Designing a minibinder against a PepSY domain-containing protein

A phenylalanine in a target loop stands out at this site: the starting binder gathers several side chains around it and hydrogen-bonds to its backbone. The target is a PepSY domain-containing protein from a Candidatus Woesearchaeota archaeon, and the binder is a helical minibinder of 67 residues.

Target sequence: MDLKPALKKLESDSSFKEWHSQNNSTYFSYAFKIPQEMGSNDWQIGFYNKQKDRITTFAIVGDNIDIRPEEEIFKKEDMKVNEIQLDKVKMTFDDAISKANEFQEKNYPKDKSIKTIVILQNIPDFGNIWNITLVTEAFNTLNMKIDASNGKVIEHKLSSVFSFKQD

Starting binder: MEEFKKTLTPEELKVFERALEVFLSGGDVSKLSPKEKRVYRLFQQMQINEMSFDELKEEFRKILRSQ

The two are predicted to dock like this:
């Protein structure tokens, strides 16, 4: 399921409507999906409460919506959590995946993806972007920030999986 | 991460690895225990907010030690 149909499904859900009427200062801050080899295709949709600095996530599982407990957000001190401006999101989920794979094949041909992590978010200084991470056969992570309005890869970084240990 | 895993009890390690497996596979979160779901969500936040494992290591430990 693409993101916009998933958002419409969420917005029409009675439990979501009830929750949002009581949490009307929250805003849509991320969409998260791992395209899978097996199981369900769950979009996970985050709503951020700026005053509380807390996040509530809705998981879409087939025809059902699962609300997760409101939780503390863990981010770097100076990171702002911005609202996604959907009217500026012109690329679909499929467009973003295709662009990421094209970029990987051209610029990182040895790093074919074995797992893909897809995030839509509005990042300070980048705007609304498809933030795509490939975990690759060469044991690397390839991160690409793709402008959601025009498909331009505005940042890319290849890191070794072992770099998770260096901190 | 390997050094962190060595500090866990067998039960804590099972929770940690099951949550990580579901996170990486995109599997069904509804099958996870409450503690496993909390660990899964912290992995998710790590990715969304571009945090390193070492930056969140103590938060993972707090969850795993909780009742």
């Amino acid at each position: 399921m693409d993101l916009k149909p998933a958002l419409k499904k969420l917005e029409s859900d009675s439990s979501f409507k009830e929750w949002h009427s009581q949490n009307n200062s929250t805003y849509f801050s991320y969409a998260f999906k791992i395209p899978q080899e097996m199981g369900s295709n769950d979009w996970q949709i985050g709503f951020y409460n700026k005053q509380k600095d807390r996040i509530t996530t809705f998981a879409i599982v087939g025809d059902n919506i699962d609300i997760r407990p409101e939780e503390e957000i863990f981010k770097k001190e100076d990171m702002k959590v911005n609202e996604i401006q959907l009217d500026k999101v012109k690329m679909t989920f499929d467009d973003a995946i295709s662009k990421a794979n094209e970029f990987q094949e051209k610029n990182y041909p040895k790093d074919k993806s074995i797992k893909t992590i897809v995030i839509l978010q509005n990042i300070p200084d980048f705007g609304n972007i498809w933030n795509i991470t490939l975990v690759t056969e060469a044991f690397n992570t390839l991160n690409m920030k793709i402008d959601a309005s025009n498909g331009k890869v505005i940042e890319h970084k290849l890191s070794s999986v072992f770099s998770f240990k260096q901190d | 991460m390997e050094e962190f895993k060595k500090t866990l009890t067998p039960e804590e390690l099972k929770v940690f690895e099951r949550a990580l497996e579901v996170f990486l596979s995109g599997g069904d979160v509804s099958k996870l225990s409450p503690k496993e779901k909390r660990v899964y969500r912290l992995f998710q936040q790590m990715q969304i907010n571009e945090m390193s494992f070492d930056e969140l290591k103590e938060e993972f430990r707090k969850i795993l030690r909780s009742q």

That phenylalanine is Phe74, and the site extends across target strands bearing Tyr30, Phe32 and Ile117. Each round makes substitutions in the incumbent, the best design so far, and is judged against it. All structures and outcomes here are computed predictions, untested by experiment.

1. What does Q45F, in binder helix 3, do to binding? Prediction: Reduced binding. The binder's Gln45 hydrogen-bonds to the backbone of target Glu72 and Phe74. A phenyl ring cannot do this, and instead rests against target Ile55, Glu71, Ile73 and Phe74. In this setting, the added packing apparently fails to repay the lost bonds. The starting design stays.

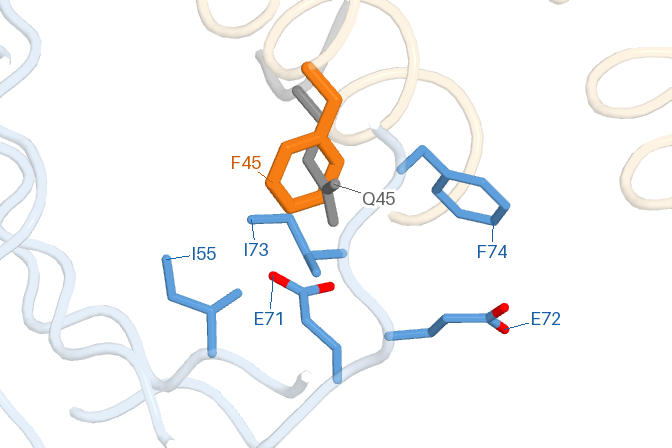
Q45F beside target Ile55, Glu72 and Phe74, with the old side chain gray, the new one orange and target residues blue. The close-ups each come from a single predicted structure, whose polar contacts are dashed; the description keeps to bonds found in a majority of the models.

2. How does the N49Y variant bind compared with the incumbent? Prediction: It binds more tightly. In helix 3, binder Asn49 touches target Phe74 and Lys75 and hydrogen-bonds to the Phe74 backbone. Tyrosine gives up that bond but lies against target Ile73, Lys75 and Met79, whose nonpolar surfaces probably suit a broad ring. Binder Arg41 also gains hydrogen bonds to target Tyr30 and Thr57. N49Y is carried forward.

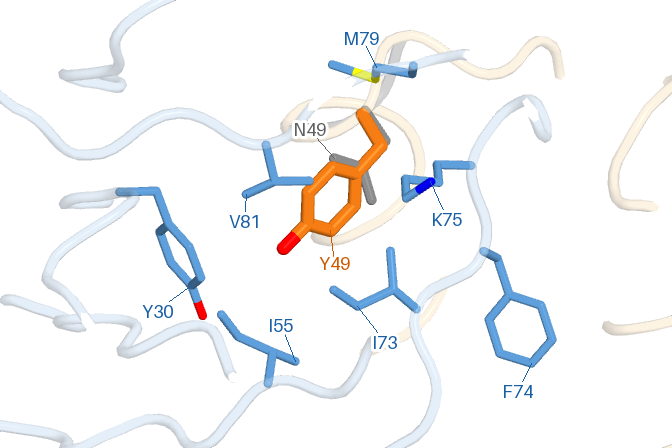
N49Y among target Ile73, Phe74, Lys75 and Met79.

3. True or false: do G26Q and Q45N together weaken binding? Prediction: True, it becomes much weaker. Gln26, in a binder loop, adds a hydrogen bond to the backbone of target Ile114. Binder Asn45 touches target Phe74 but lacks glutamine's bonds to the loop backbone, plausibly because it is a carbon shorter. Either substitution could be responsible, and neither is kept.

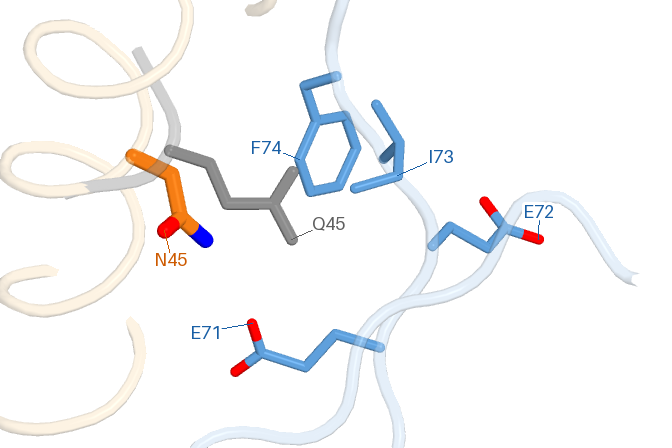
Q45N beside target Glu71, Glu72, Ile73 and Phe74.

4. Does Q45F damage binding now that the binder carries Tyr49? Prediction: It does; binding suffers. The backbone hydrogen bonds again give way to ring contacts, here with target Ile73 and Phe74, and binder Glu55 loses its salt bridge to target Lys76. Tyr49 does not seem to make the trade worthwhile, so the incumbent stands.

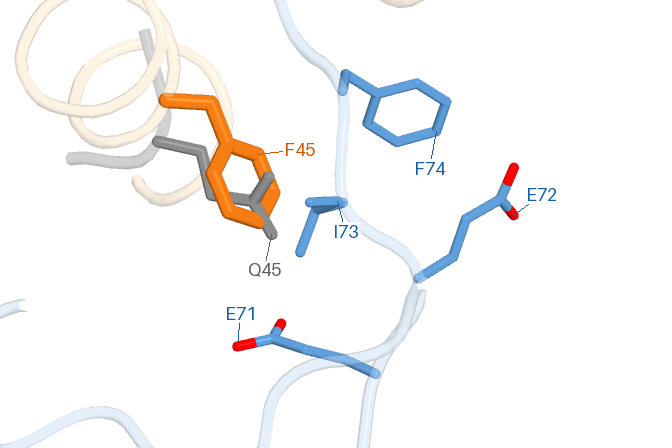
Q45F with target Glu72, Ile73 and Phe74.

5. What is the consequence of F23L, in binder helix 2? Prediction: Essentially unaltered binding. The binder's Phe23 leans on target Ile117, whereas leucine meets target Ile34. Binder Met46 and Gln47 also come into contact with target Phe162. One hydrophobic contact may simply stand in for another. Phe23 is retained.

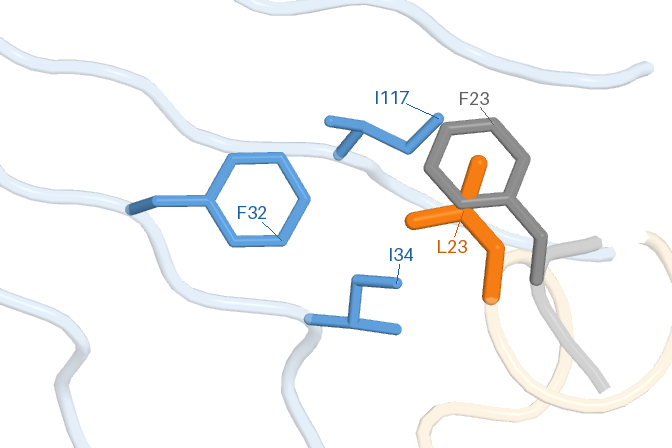
F23L near target Phe32, Ile34 and Ile117.

6. How does a variant with Q44E, I48F, Y49N and S52A compare with the incumbent? Prediction: It binds far more weakly. In the incumbent, Gln44 touches target Phe32, Ile48 sits against target Tyr30 and Phe32, Tyr49 lies along the Phe74 loop, and Ser52 has no lasting partner. The variant cannot be placed reliably on the target, so there are no new contacts to explain the loss. All four substitutions are dropped.

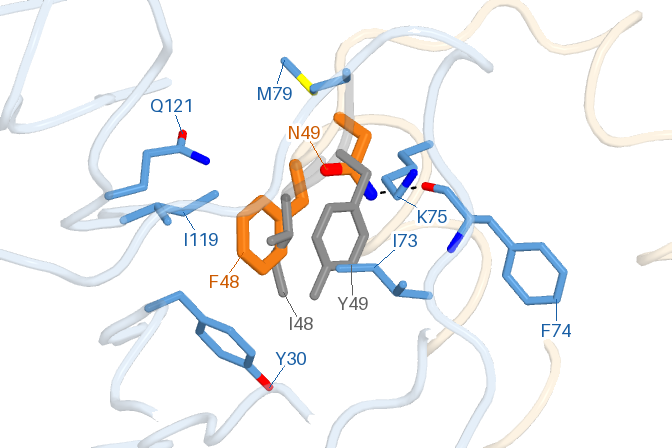
Y49N and I48F with target Tyr30, Ile73, Phe74, Met79 and Ile119.

7. True or false: do F23I, M46I, Q47T and S52E make a weaker binder? Prediction: True, it becomes weaker. Binder Ile23 only grazes target Ile117, where phenylalanine sits firmly. Binder Thr47 reaches target Phe162, while positions 46 and 52 have no consistent partner before or after. Binder Arg41 loses its hydrogen bonds to target Tyr30 and Thr57. No single cause can be separated out, and the incumbent remains.

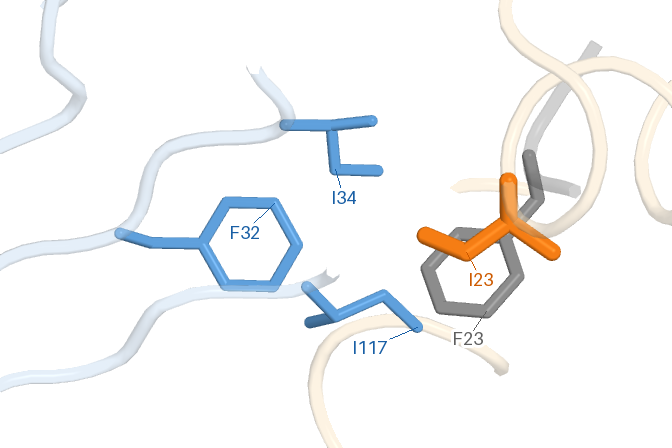
F23I near target Phe32, Ile34 and Ile117.

8. Do S25F and Q47F damage binding? Prediction: They don't; binding improves. In binder helix 2, Ser25 has a backbone hydrogen bond to target Lys115, whereas Phe25 nestles against target Ile114 and Phe139. In helix 3, Gln47 merely brushes the target strands, but Phe47 settles onto their Ile117 and Thr133. Both rings probably bury underused surface, though their shares of the gain are unknown. Both are carried forward.

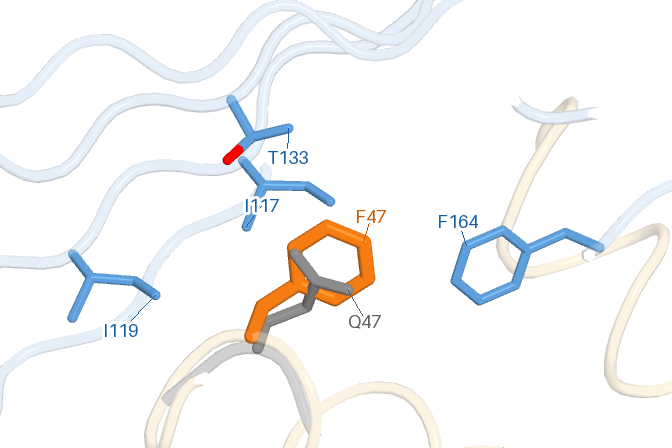
Q47F with target Ile117, Ile119, Thr133 and Phe164.

9. What does Q44K, in binder helix 3, do to binding? Prediction: Reduced binding. Lysine keeps glutamine's contact with target Phe32 and adds hydrogen bonds to target Tyr30 and the target's own Gln44. However, binder Arg41 loses its bonds to those same residues and to target Thr57. The two positive side chains may be competing for partners in this pose. The substitution is not kept.

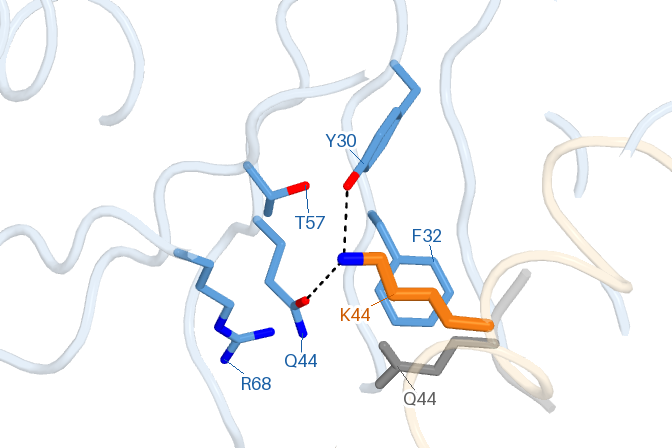
Q44K among target Tyr30, Phe32, Gln44, Thr57 and Arg68.

10. How does the variant combining Q44K and Q45F compare with the incumbent? Prediction: It binds about as well. The binder shifts on the target. Its Lys44 bonds to target Tyr30 and Gln44, though close to the like charge of target Arg68, and its Phe45 trades the backbone bonds for contact with target Tyr30, Ile55, Ile73 and Phe74. Each substitution has lost on its own, so the shifted pose may accommodate them better as a pair. The incumbent is unchanged.

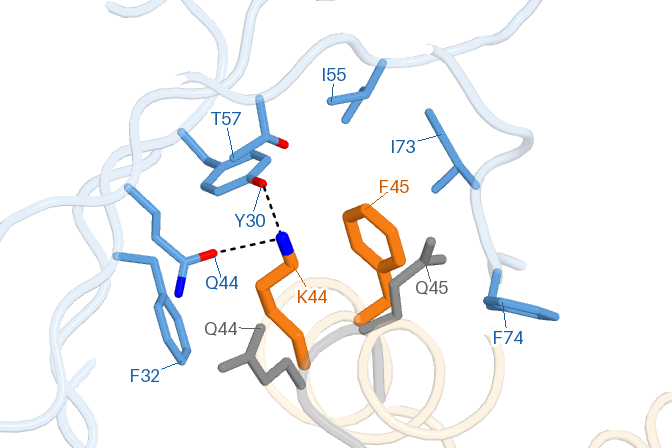
Q45F and Q44K with target Tyr30, Gln44, Ile55, Ile73 and Phe74.

11. True or false: do F23L and M51L weaken binding? Prediction: True, it becomes weaker. Binder Leu23 keeps a backbone hydrogen bond to target Lys115 but loses the ring's contact with Ile117, this time without gaining Ile34. In the loop after helix 3, binder Leu51 touches target Phe74, Lys75 and Lys76, just as methionine does. The contacts hint at position 23 without proving it responsible. Neither substitution is kept.

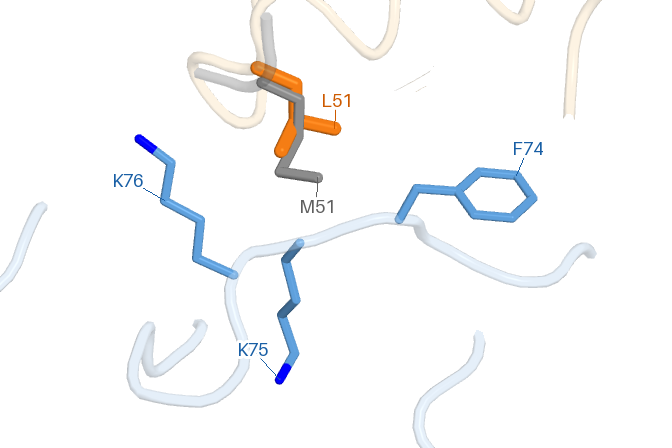
M51L beside target Phe74, Lys75 and Lys76.

12. Do Q44K, Q45F, M46Y and M51L together damage binding? Prediction: They don't; binding improves. The pose shifts, with binder Phe45 again meeting target Tyr30, Ile55, Ile73 and Phe74. Binder Lys44 bonds to target Tyr30 and Gln44 and now forms a salt bridge with target Glu71. Binder Tyr46 reaches target Phe162, where methionine has no regular partner, and Leu51 holds target Phe74 and Lys75 but releases Lys76. Only M46Y and M51L distinguish this variant from round 10, so one or both appear to tip the balance, perhaps through the new aromatic contact and a better placed lysine. All four are carried forward.

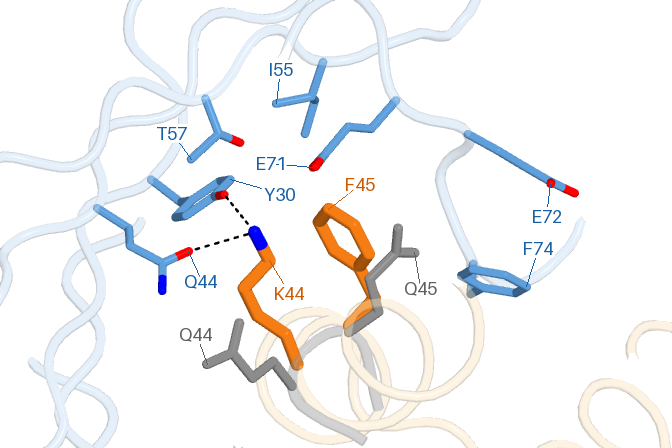
Q45F and Q44K with target Tyr30, Gln44, Ile55, Glu71 and Phe74.

13. What is the consequence of R41Y with F47I, both in binder helix 3? Prediction: Greatly reduced binding. Tyr41 touches target Glu71 as arginine does, but offers that acid no positive charge. Binder Ile47 leaves target Ile117 and Thr133 for Ile119 and Phe162, and the salt bridge from binder Lys44 disappears. Lost charge pairing and lost ring packing may both contribute. The incumbent stays.

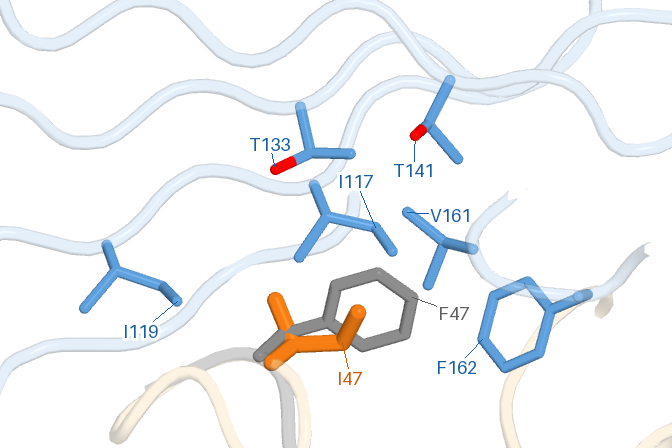
F47I among target Ile117, Ile119, Thr133 and Phe162.

14. How does the variant with L42I and F45V compare with the incumbent? Prediction: It binds much more weakly. Binder position 42 touches target Phe74 with either side chain. Binder Val45 also keeps Phe74 but loses target Tyr30, Ile55 and Ile73, and the pose moves. Valine offers neither a ring's reach nor glutamine's hydrogen bonds, a likely cost, although L42I is not tested separately. Both are discarded.

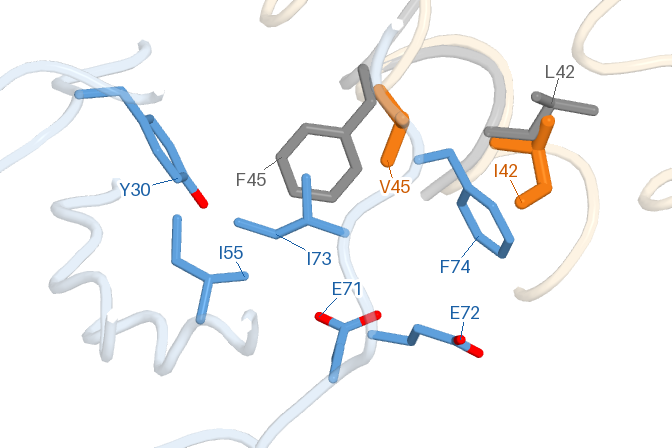
F45V and L42I with target Tyr30, Ile55, Ile73 and Phe74.

15. True or false: does E3I make a weaker binder? Prediction: False; its binding barely shifts. Glu3, in binder helix 1, has no persistent target contact, and isoleucine only skims target Asp167. The position seems too peripheral to matter much. Glu3 stays.

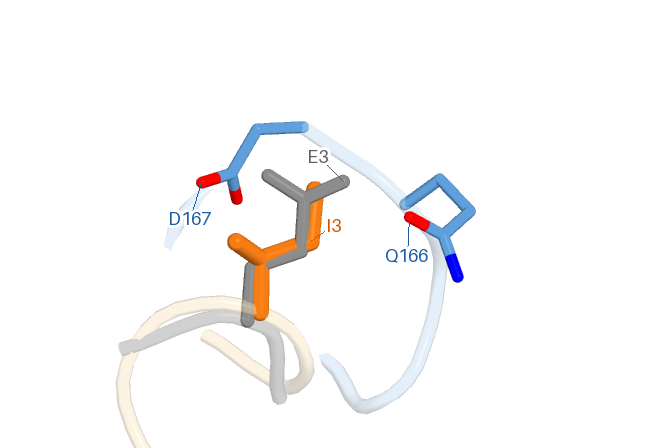
E3I near target Gln166 and Asp167.

16. Do V29W and F47L damage binding? Prediction: They do; binding suffers badly. In a binder loop, Trp29 presses against target Arg68, which valine hardly reaches. Binder Leu47 keeps target Ile117, exchanges Thr133 for Phe162 and gains a backbone hydrogen bond to target Asn131, while binder Met1 loses target Phe162 and Phe164. As in round 13, an aliphatic side chain may be a poor replacement for the flat ring, but tryptophan could share the blame. Neither is kept.

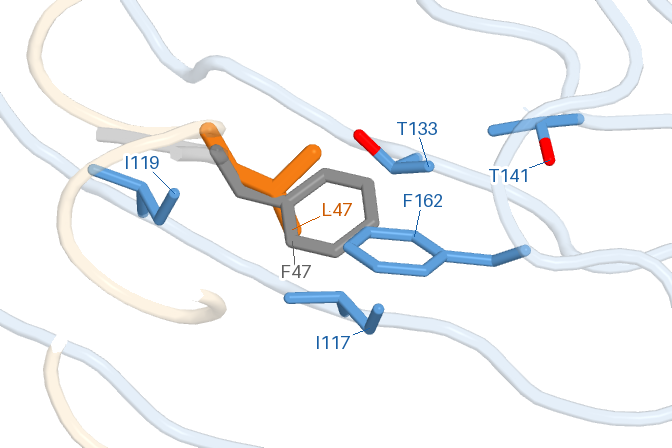
F47L among target Ile117, Ile119, Thr133 and Phe162.

17. What do K44E, F45Q, Y46M and Y49N together do to binding? Prediction: Greatly reduced binding. Binder Glu44 retains target Phe32 and Gln44, but loses the Glu71 salt bridge and sits near target Glu37, which probably repels it. The other substitutions restore starting residues. Binder Gln45 and Asn49 form hydrogen bonds, to target Glu71 and the Phe74 backbone respectively, but cover less hydrophobic surface than the rings, and binder Met46 loses target Phe162. The pose also shifts, and the cost cannot be assigned to one change. The incumbent stands.

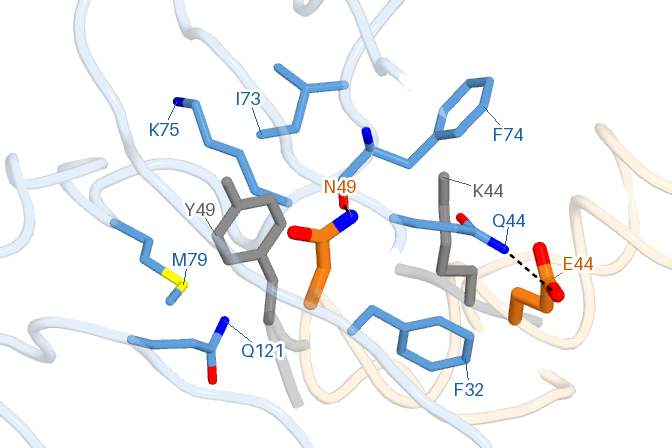
Y49N and K44E with target Phe32, Gln44, Ile73, Phe74 and Met79.

The best design overall comes from round 12 and carries S25F, Q44K, Q45F, M46Y, Q47F, N49Y and M51L. Its interface is modelled with confidence, and it is predicted to bind far better than the start.

Final binder: MEEFKKTLTPEELKVFERALEVFLFGGDVSKLSPKEKRVYRLFKFYFIYELSFDELKEEFRKILRSQ

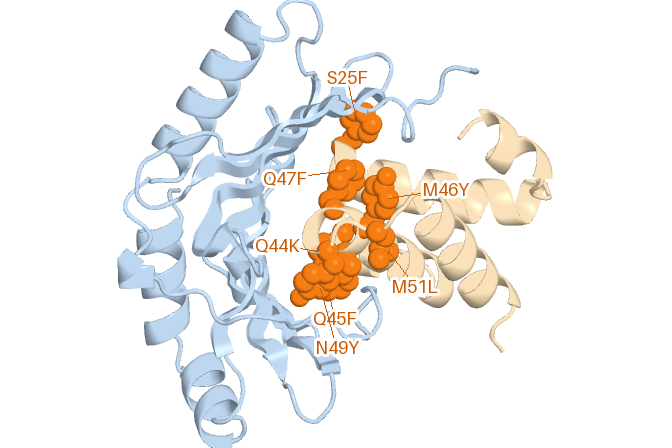
The final complex, with the target pale blue, the binder pale orange and side chains that differ from the start as orange spheres.

The predictions favor a binder whose helix 3 carries the interface with large hydrophobic, mostly aromatic side chains. Binder Tyr49 covers target Ile73, Lys75, Met79 and Val81; binder Phe47 lies on target Ile117 and Thr133; and binder Ile48 meets target Tyr30, Phe32 and Ile119. Leucines at binder positions 42 and 51 flank target Phe74, while Phe23 and Phe25 in helix 2 extend the nonpolar contact to target Ile34 and Phe139.

Binder positions 44 and 45 depend on context. A lysine paired with target Glu71 and a phenylalanine reaching target Tyr30 and Ile55 are favored together with Tyr46 and Leu51, although each is unfavorable alone. The predictions argue against an acid at 44, short side chains at 45, aliphatic replacements for Phe47 and a return to asparagine at 49, with the caution that each of these comes from a variant with several substitutions.